Target, an SRPBCC family protein from the Terrabacteria group: MDIASTTSIARPAAEVFAFVADVRNDPKWHTDILEATLTDDRPVGAGSTFAIKFKPFMGQSEGTTTVASYEPPHRVVMTGRMGKMAPTITLTVEPEGAGSRFTRRVEMHAPGLLRIMAPFMGGWMRKHNAGFLVNLKQVLESRGD

Starting design, a 63-residue minibinder: SKEEIDKRLFKMAEDAYILESELSDVIENSDLKSPEAQARIKELIEKLAFGLKEFLKVAKQRQ

This is the structural model for those sequences.
Amino acid sequence: MDIASTTSIARPAAEVFAFVADVRNDPKWHTDILEATLTDDRPVGAGSTFAIKFKPFMGQSEGTTTVASYEPPHRVVMTGRMGKMAPTITLTVEPEGAGSRFTRRVEMHAPGLLRIMAPFMGGWMRKHNAGFLVNLKQVLESRGD
Amino acid sequence: SKEEIDKRLFKMAEDAYILESELSDVIENSDLKSPEAQARIKELIEKLAFGLKEFLKVAKQRQ
Repeated sequence: MDIASTTSIARPAAEVFAFVADVRNDPKWHTDILEATLTDDRPVGAGSTFAIKFKPFMGQSEGTTTVASYEPPHRVVMTGRMGKMAPTITLTVEPEGAGSRFTRRVEMHAPGLLRIMAPFMGGWMRKHNAGFLVNLKQVLESRGD
Repeated sequence: SKEEIDKRLFKMAEDAYILESELSDVIENSDLKSPEAQARIKELIEKLAFGLKEFLKVAKQRQ
């Protein structure tokens, strides 16, 4: 399963990246994430791990996210662990005029029977994930006011 | 509506995933000669079969 969503955000790329790459901000815009805690006091970078609590999803309500690649101000790749599932999340920020184009890609290897059902799940998943980016846009564009 | 069908399909897929995961755990962690394990496996297989049949009916409505 591979879902990508994109939006324009009327903020500089460095500002957008700093906000989204810090997973502790996720509850402010990702409506399914309830809490995210960084496991140490170091600045966010490669190897940073967040403990995540989220609305029940696939029989799980908590997990972890680890920063696998950290390339400010443009790209971060994270890997999650959520029971038997290990999604890869890629956040990309590209300059677009005075603002930015933000892309969030979620890749997940579907296990078992979910592989057969996955083609029928994409409609709701894409719409639901696109909604997170609408929230993110609103949050970030209101900050400079 | 298509959105309601898509949401229902997702929920049914989630339920099937949870059942399959539970079945896998029982198979991996139980004595398969145990009557208790055999009864649980039968129950999970029956729930999965019913869930998949209902999923296909709803998926057909999406077309």

The target site is largely hydrophobic, with a helical stretch carrying Leu113, Met117, Phe120, Met121 and Trp124 beside loops carrying Phe57, Met58, Lys84 and Met85. The binder's first helix lays Phe10 and Tyr17 on this surface, while its Glu14 and Glu20 hydrogen-bond to the target backbone. Its second helix adds Leu52, Phe55 and Ala59. All structures and binding outcomes here come from a structure prediction model, not from measurement.

What does D6S+L52Y do to the starting design?

Result: Predicted affinity is lower, so the starting design remains the current lead. Binder Asp6 had rested against target Trp124, and binder Leu52 against target Met117. The model cannot place the variant reliably, so neither the shorter serine nor the bulkier, more polar tyrosine can be singled out.

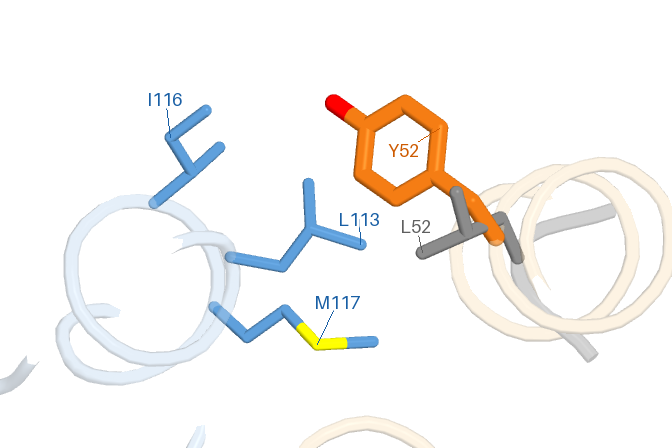
L52Y beside target Leu113, Ile116 and Met117, with the old side chain gray, the new one orange and target residues blue. These views use one predicted model apiece and draw its polar contacts as dashes; the text follows the consensus of the predictions, so the two can differ.

How does A16V fare on the first helix?

Result: The variant is a better predicted binder and becomes the current lead. Alanine touched only target Met117, whereas valine also reaches Leu113, probably filling spare hydrophobic space with its extra methyl groups. Binder Leu52 and Phe55 pick up target Ile116 and Met121 respectively, although binder Tyr17 loses target Leu114.

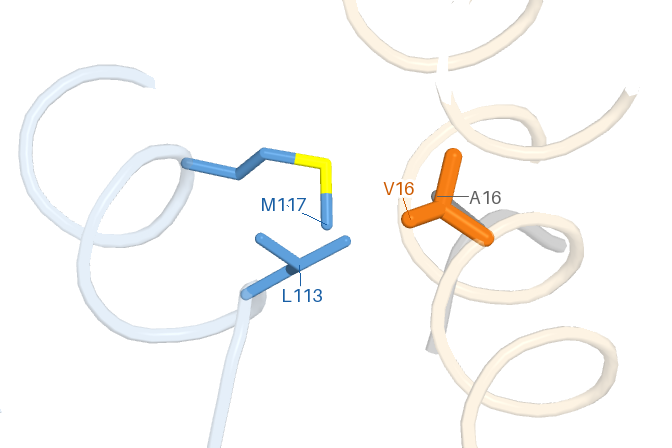
A16V with target Leu113 and Met117.

What happens when two alanines are enlarged in A13Y+A59R?

Result: The pair is computed to be strongly unfavorable. Binder Tyr13 keeps target Met117 and Met121 and adds Met58 and Leu114, while binder Arg59 stays on target Phe120. The added contacts do not explain the loss, though the ring may crowd the interface or the charge may suit its nonpolar surroundings poorly.

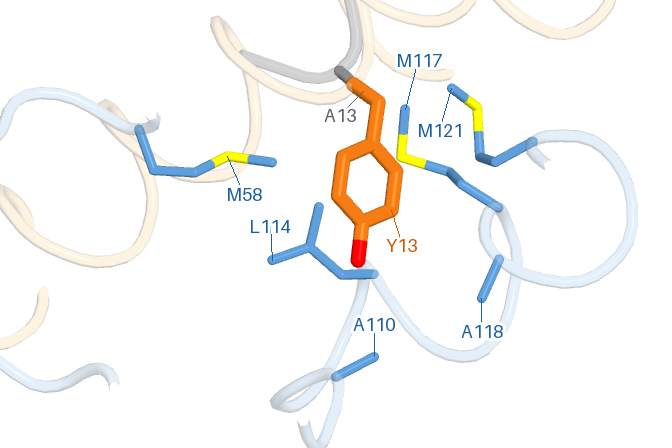
A13Y among target Met58, Leu114, Met117 and Met121.

What is the effect of E14L+I18Q+F55Y?

Result: By the model, this variant is far less likely to bind, and its position is uncertain. Leucine cannot form the hydrogen bond that binder Glu14 made to the backbone of target Met58. The other mutations add polar groups where binder Ile18 met target Met58 and Gly59, and where binder Phe55 met target Met117, Phe120 and Met121.

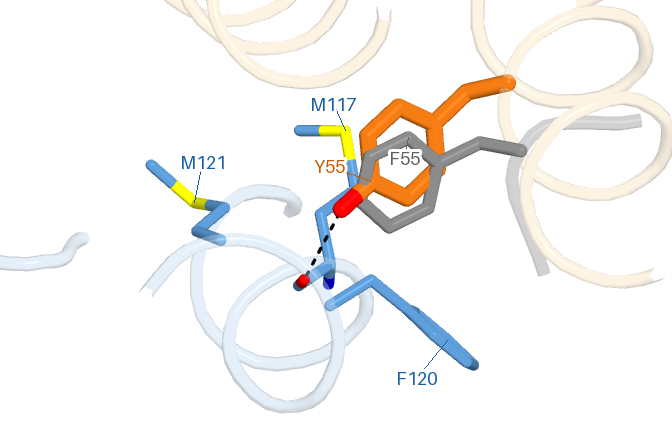
F55Y with target Met117, Phe120 and Met121.

How does R8A+S24I+L52F compare with the current lead?

Result: Predicted affinity is higher, and all three mutations are carried forward. Binder Phe52 keeps leucine's contacts with target Ile116 and Met117 and extends to Leu113. Binder position 8 has no lasting contact either way, and Ile24 trades serine's hydrogen bond to target Lys84 for a glancing touch. The ring's broader coverage is a plausible cause, but it is not tested alone.

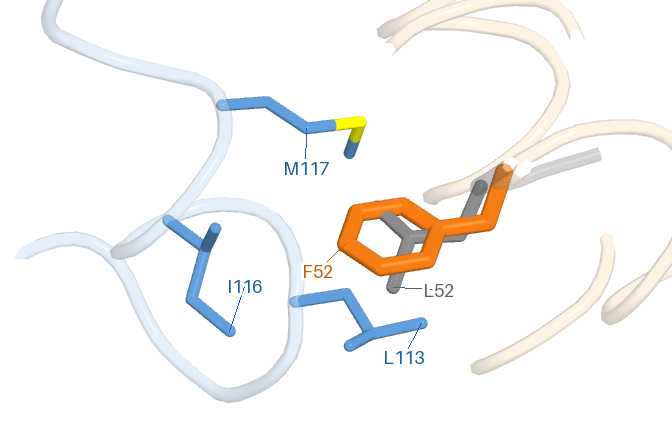
L52F with target Leu113, Ile116 and Met117.

What comes of trimming two side chains with A13G+D15A?

Result: The pair is predicted to be advantageous, giving a new current lead. Binder Ala13 sat against target Met117 and Met121, which glycine only grazes, and binder position 15 has no stable contact before or after. Binder Phe55 regains target Met121, lost in the previous step, while binder Phe10 loses target Met58. The helices may settle differently, but the contacts offer no clear explanation.

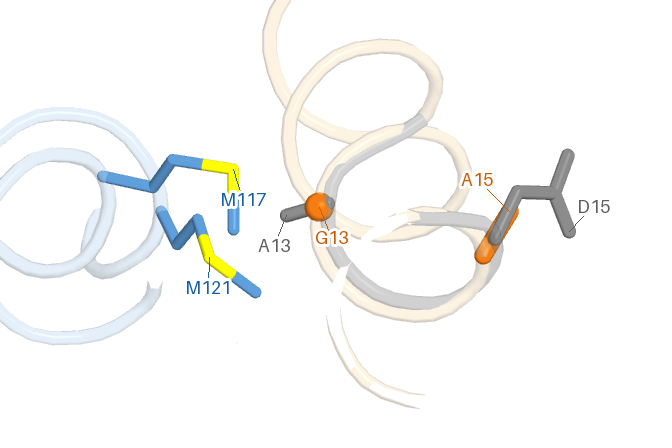
A13G+D15A with target Met117 and Met121.

Where does F10E+Y17F+E20N leave the design?

Result: It is a far poorer predicted binder, with no dependable placement. Binder Phe10 lay among target Phe57, Met121, Trp124 and Met125, where a charge would probably be costly to bury. Binder Tyr17 also loses its hydroxyl, and Asn20 may be too short to replace glutamate's hydrogen bond to the backbone of target Leu113.

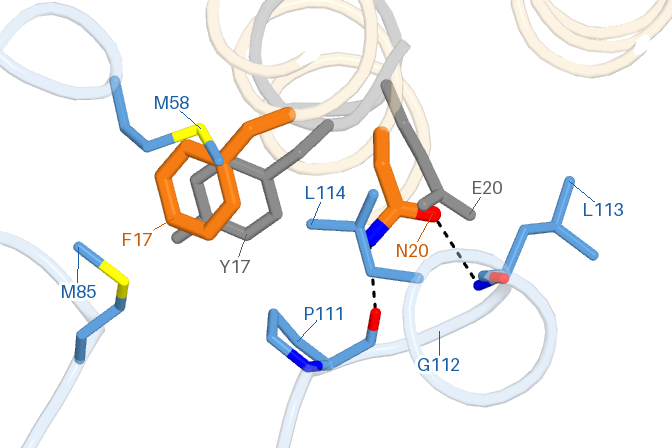
Y17F+E20N with target Met58, Met85 and Pro111 through Leu114.

And how does F10E+E20K behave?

Result: Predicted affinity is much lower, and the model again finds no reliable arrangement. Binder Tyr17 is intact, so changing positions 10 and 20 is enough for a large loss. Glutamate seems ill suited to the hydrophobic pocket, and lysine cannot accept a hydrogen bond from the backbone of target Leu113.

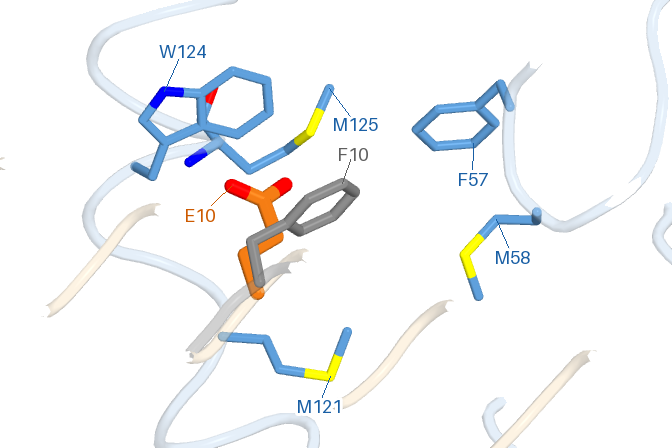
F10E laid onto the earlier design's pose, with target Phe57, Met58, Met121, Trp124 and Met125.

What does Q63M do at the binder's C-terminus?

Result: The mutation is predicted to be tolerated, with essentially no change, and is not kept. Methionine lies against target Phe120, which glutamine only brushed. A contact made from a presumably mobile chain end may be worth little.

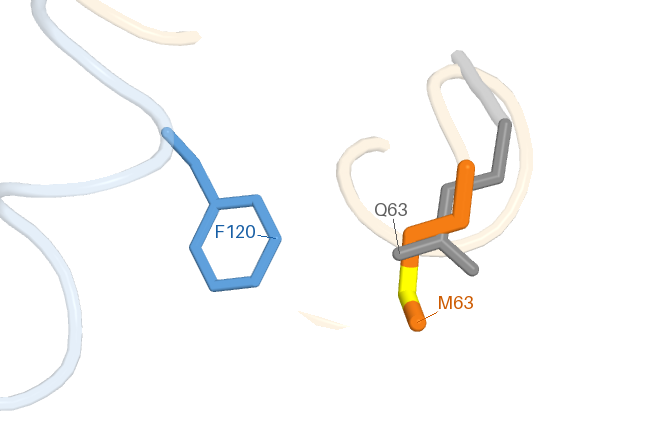
Q63M beside target Phe120.

How does the model respond to E14R+Y17F?

Result: The variant is computed to be much less likely to bind. Binder Arg14 lies against target Phe57 and Met85, giving up the backbone hydrogen bond to Met58. Binder Phe17 also leaves target Met58, keeping Met85 and Leu114 and adding Pro111. A looser hold on the target's Met58 loop is a likely cause.

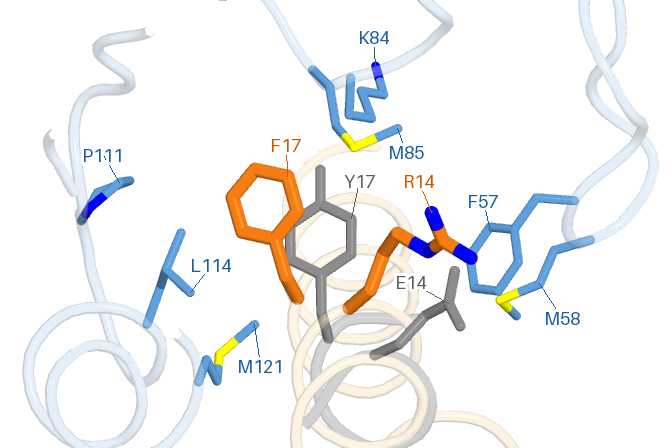
E14R+Y17F with target Phe57, Met58, Met85, Pro111 and Leu114.

What follows from L9I+E20S+I24Q?

Result: The combination is predicted to be very damaging. Binder Ile9 and Gln24 make fuller contact with target Phe120 and Lys84 respectively. However, binder Ser20 loses glutamate's contacts with target Gly112 and Leu113, including the hydrogen bond, and binder Val16 leaves that leucine too. Serine is probably too short to secure this end of the site.

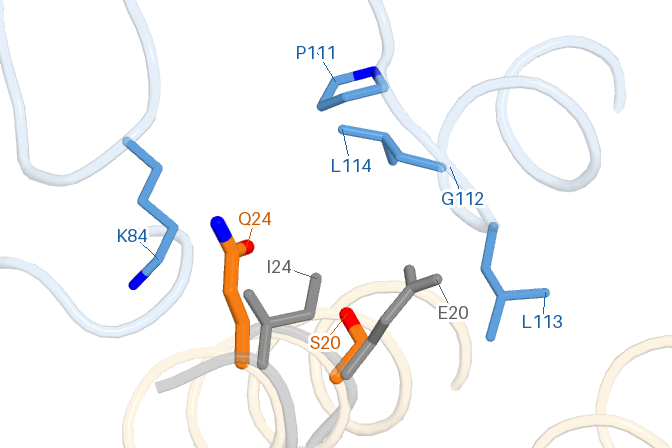
E20S+I24Q with target Lys84 and Pro111 through Leu114.

What about E14R+F55Y, with one mutation on each helix?

Result: Predicted affinity is far lower, and the complex cannot be modelled with confidence. The variant removes the carboxylate that bonded to target Met58 and adds a hydroxyl to the ring that met target Met117, Phe120 and Met121. Either change could contribute.

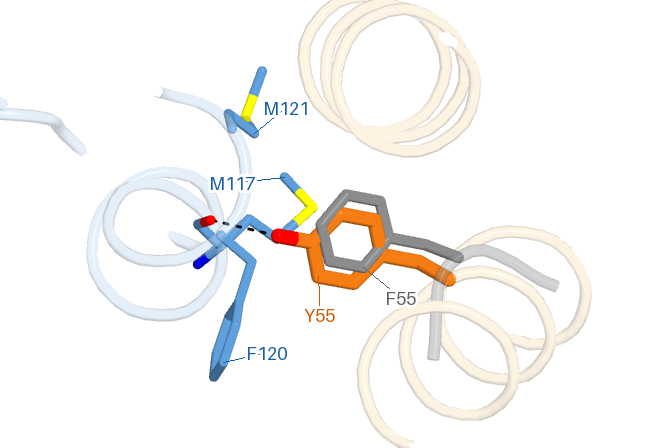
F55Y beside target Met117, Phe120 and Met121.

How does F10M+E20Y+E28A turn out?

Result: This is a much poorer predicted binder. Binder Met10 keeps phenylalanine's partners, but Tyr20 shifts to target Pro111 and Leu114 without the backbone hydrogen bond. Binder Val16, Leu48 and Phe52 all lose target Leu113, and E28A removes a salt bridge to target Lys84. These losses seem a likelier cause than the methionine.

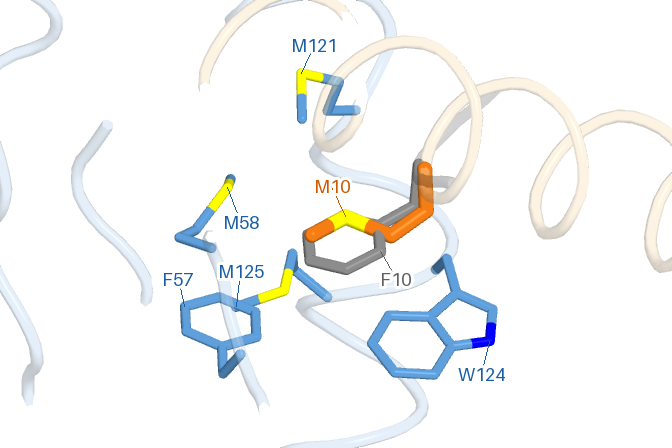
F10M among target Phe57, Met58, Met121, Trp124 and Met125.

What does E3L+F52A bring?

Result: The pair is computed to be unfavorable. Binder Leu3 touches target Lys127 but cannot form glutamate's salt bridge with it. Binder Ala52 no longer reaches target Leu113, Ile116 or Met117. This fits a useful role for the ring, though the lost charge pair may also matter.

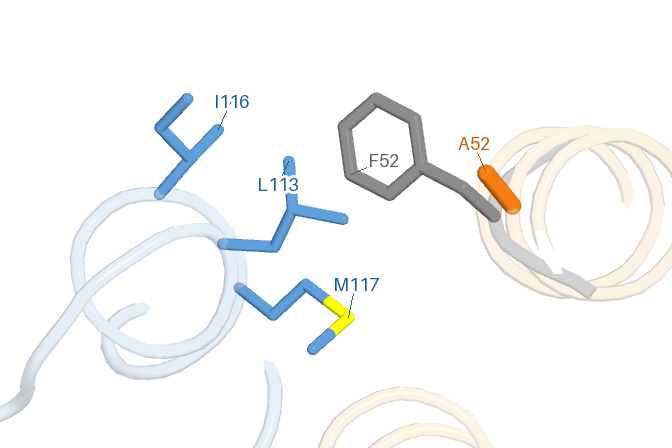
F52A with target Leu113, Ile116 and Met117.

How do the hydrophobic side chains of E14M+I24W fare?

Result: By the model, binding is far less likely. Binder Met14 contacts target Phe57, Met85, Met108 and Met121 but has no hydrogen bond to Met58, which binder Tyr17 also leaves. Binder Trp24 finds no lasting partner, where isoleucine had grazed target Lys84. The new packing apparently cannot make up for what is lost.

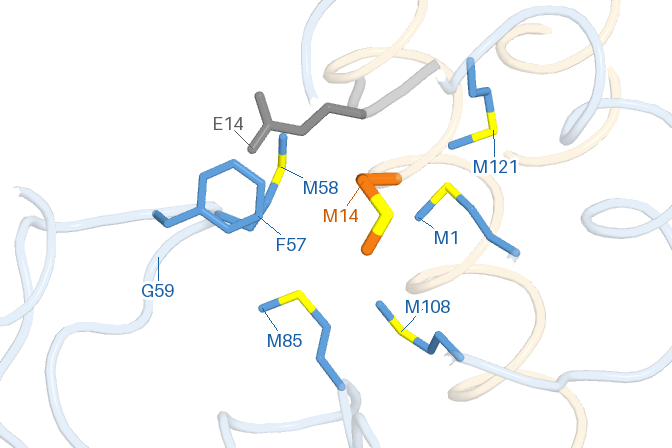
E14M with target Phe57, Met58, Met85, Met108 and Met121.

What happens with L9D+E14M+V16P?

Result: The mutations are predicted to be severely damaging, leaving no trustworthy pose. Proline replaces the valine that met target Leu113 and Met117, and may distort the binder's helix. Binder Asp9 brings a charge where leucine skimmed target Phe120 and Met121, and methionine cannot reproduce glutamate's bond to target Met58.

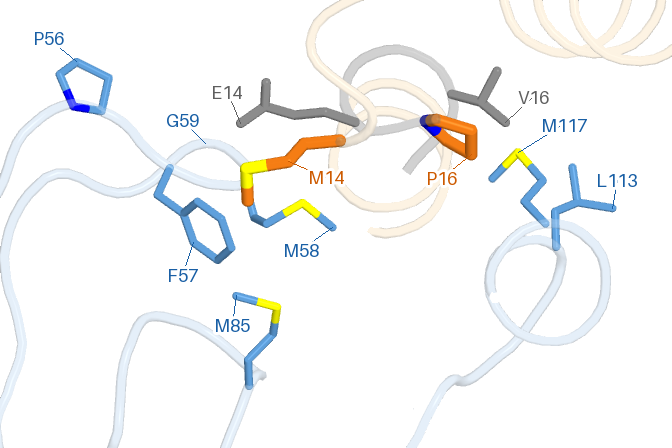
E14M+V16P laid onto the earlier design's pose, with target Phe57, Met58, Met85, Leu113 and Met117.

What is the effect of F52N+F55L+A59I on the second helix?

Result: Predicted affinity is much lower. Binder Asn52 keeps only a faint touch on target Leu113, and binder Leu55 holds target Met117 but loses Phe120 and Met121. Binder Ile59 meets target Phe120 as alanine did. Removing both rings probably leaves the target helix poorly covered.

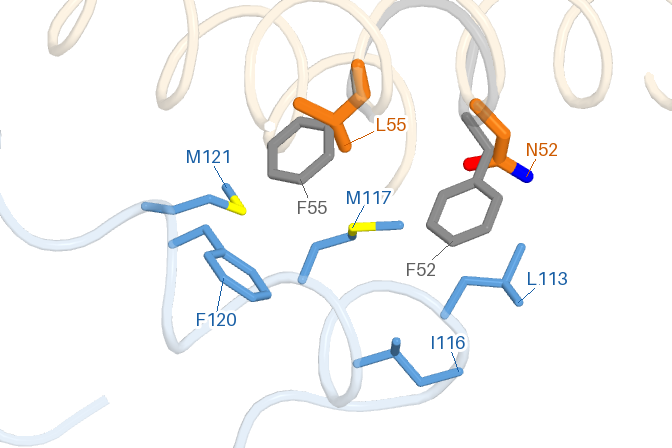
F52N+F55L with target Leu113, Ile116, Met117, Phe120 and Met121.

How does E14L+F52Y compare?

Result: The variant is a far poorer predicted binder than the current lead. Binder Tyr52 retains target Leu113, Ile116 and Met117. Binder Leu14 nestles among target Phe57, Met58, Met85 and Met121 but loses the backbone hydrogen bond. That points toward position 14, although a cost from the tyrosine hydroxyl cannot be excluded.

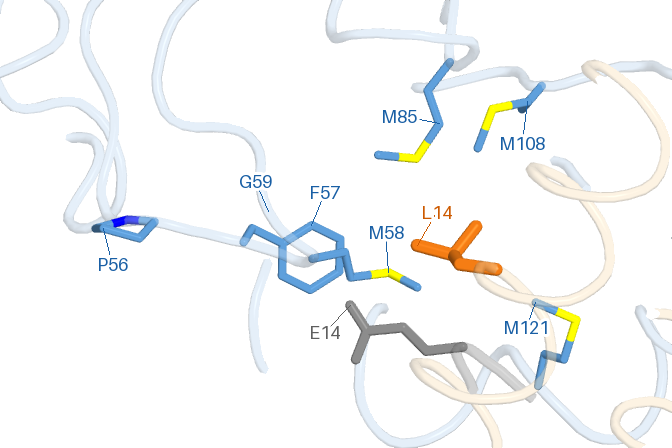
E14L with target Phe57, Met58, Met85 and Met121.

The best design overall carries R8A+A13G+D15A+A16V+S24I+L52F. It is a far better predicted binder than the start, and its interface is modelled with confidence.

Final sequence: SKEEIDKALFKMGEAVYILESELIDVIENSDLKSPEAQARIKELIEKLAFGFKEFLKVAKQRQ

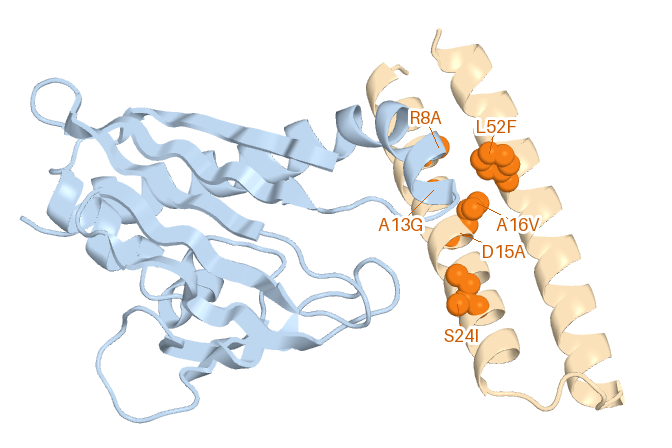
The whole final complex, with the target pale blue, the binder pale orange and side chains that differ from the start as orange spheres.

The predictions favor a hydrophobic binder face held by two glutamates that hydrogen-bond to the target backbone: Glu14 to target Met58, and Glu20 to target Leu113. Every variant replacing either has much lower predicted affinity, even when new packing appears, though each also carries other mutations. At the edges, binder Glu3 pairs with target Lys127, and binder Asp25 and Glu28 with target Lys84.

On the hydrophobic face, the model favors valine at binder position 16 against target Leu113 and Met117, the only gain traced to a single mutation. Evidence from combined mutations supports phenylalanine at binder positions 52 and 55 along the target helix, and a very small residue at 13. It is also consistent with keeping binder Phe10 in the pocket by target Trp124, and binder Tyr17 and Ile18 against target Met58.

The same predictions argue against charge at binder position 10, bulk at 13, proline at 16, and smaller or more polar side chains at 52 and 55. Above all, they disfavor trading either backbone hydrogen bond for more hydrophobic contact.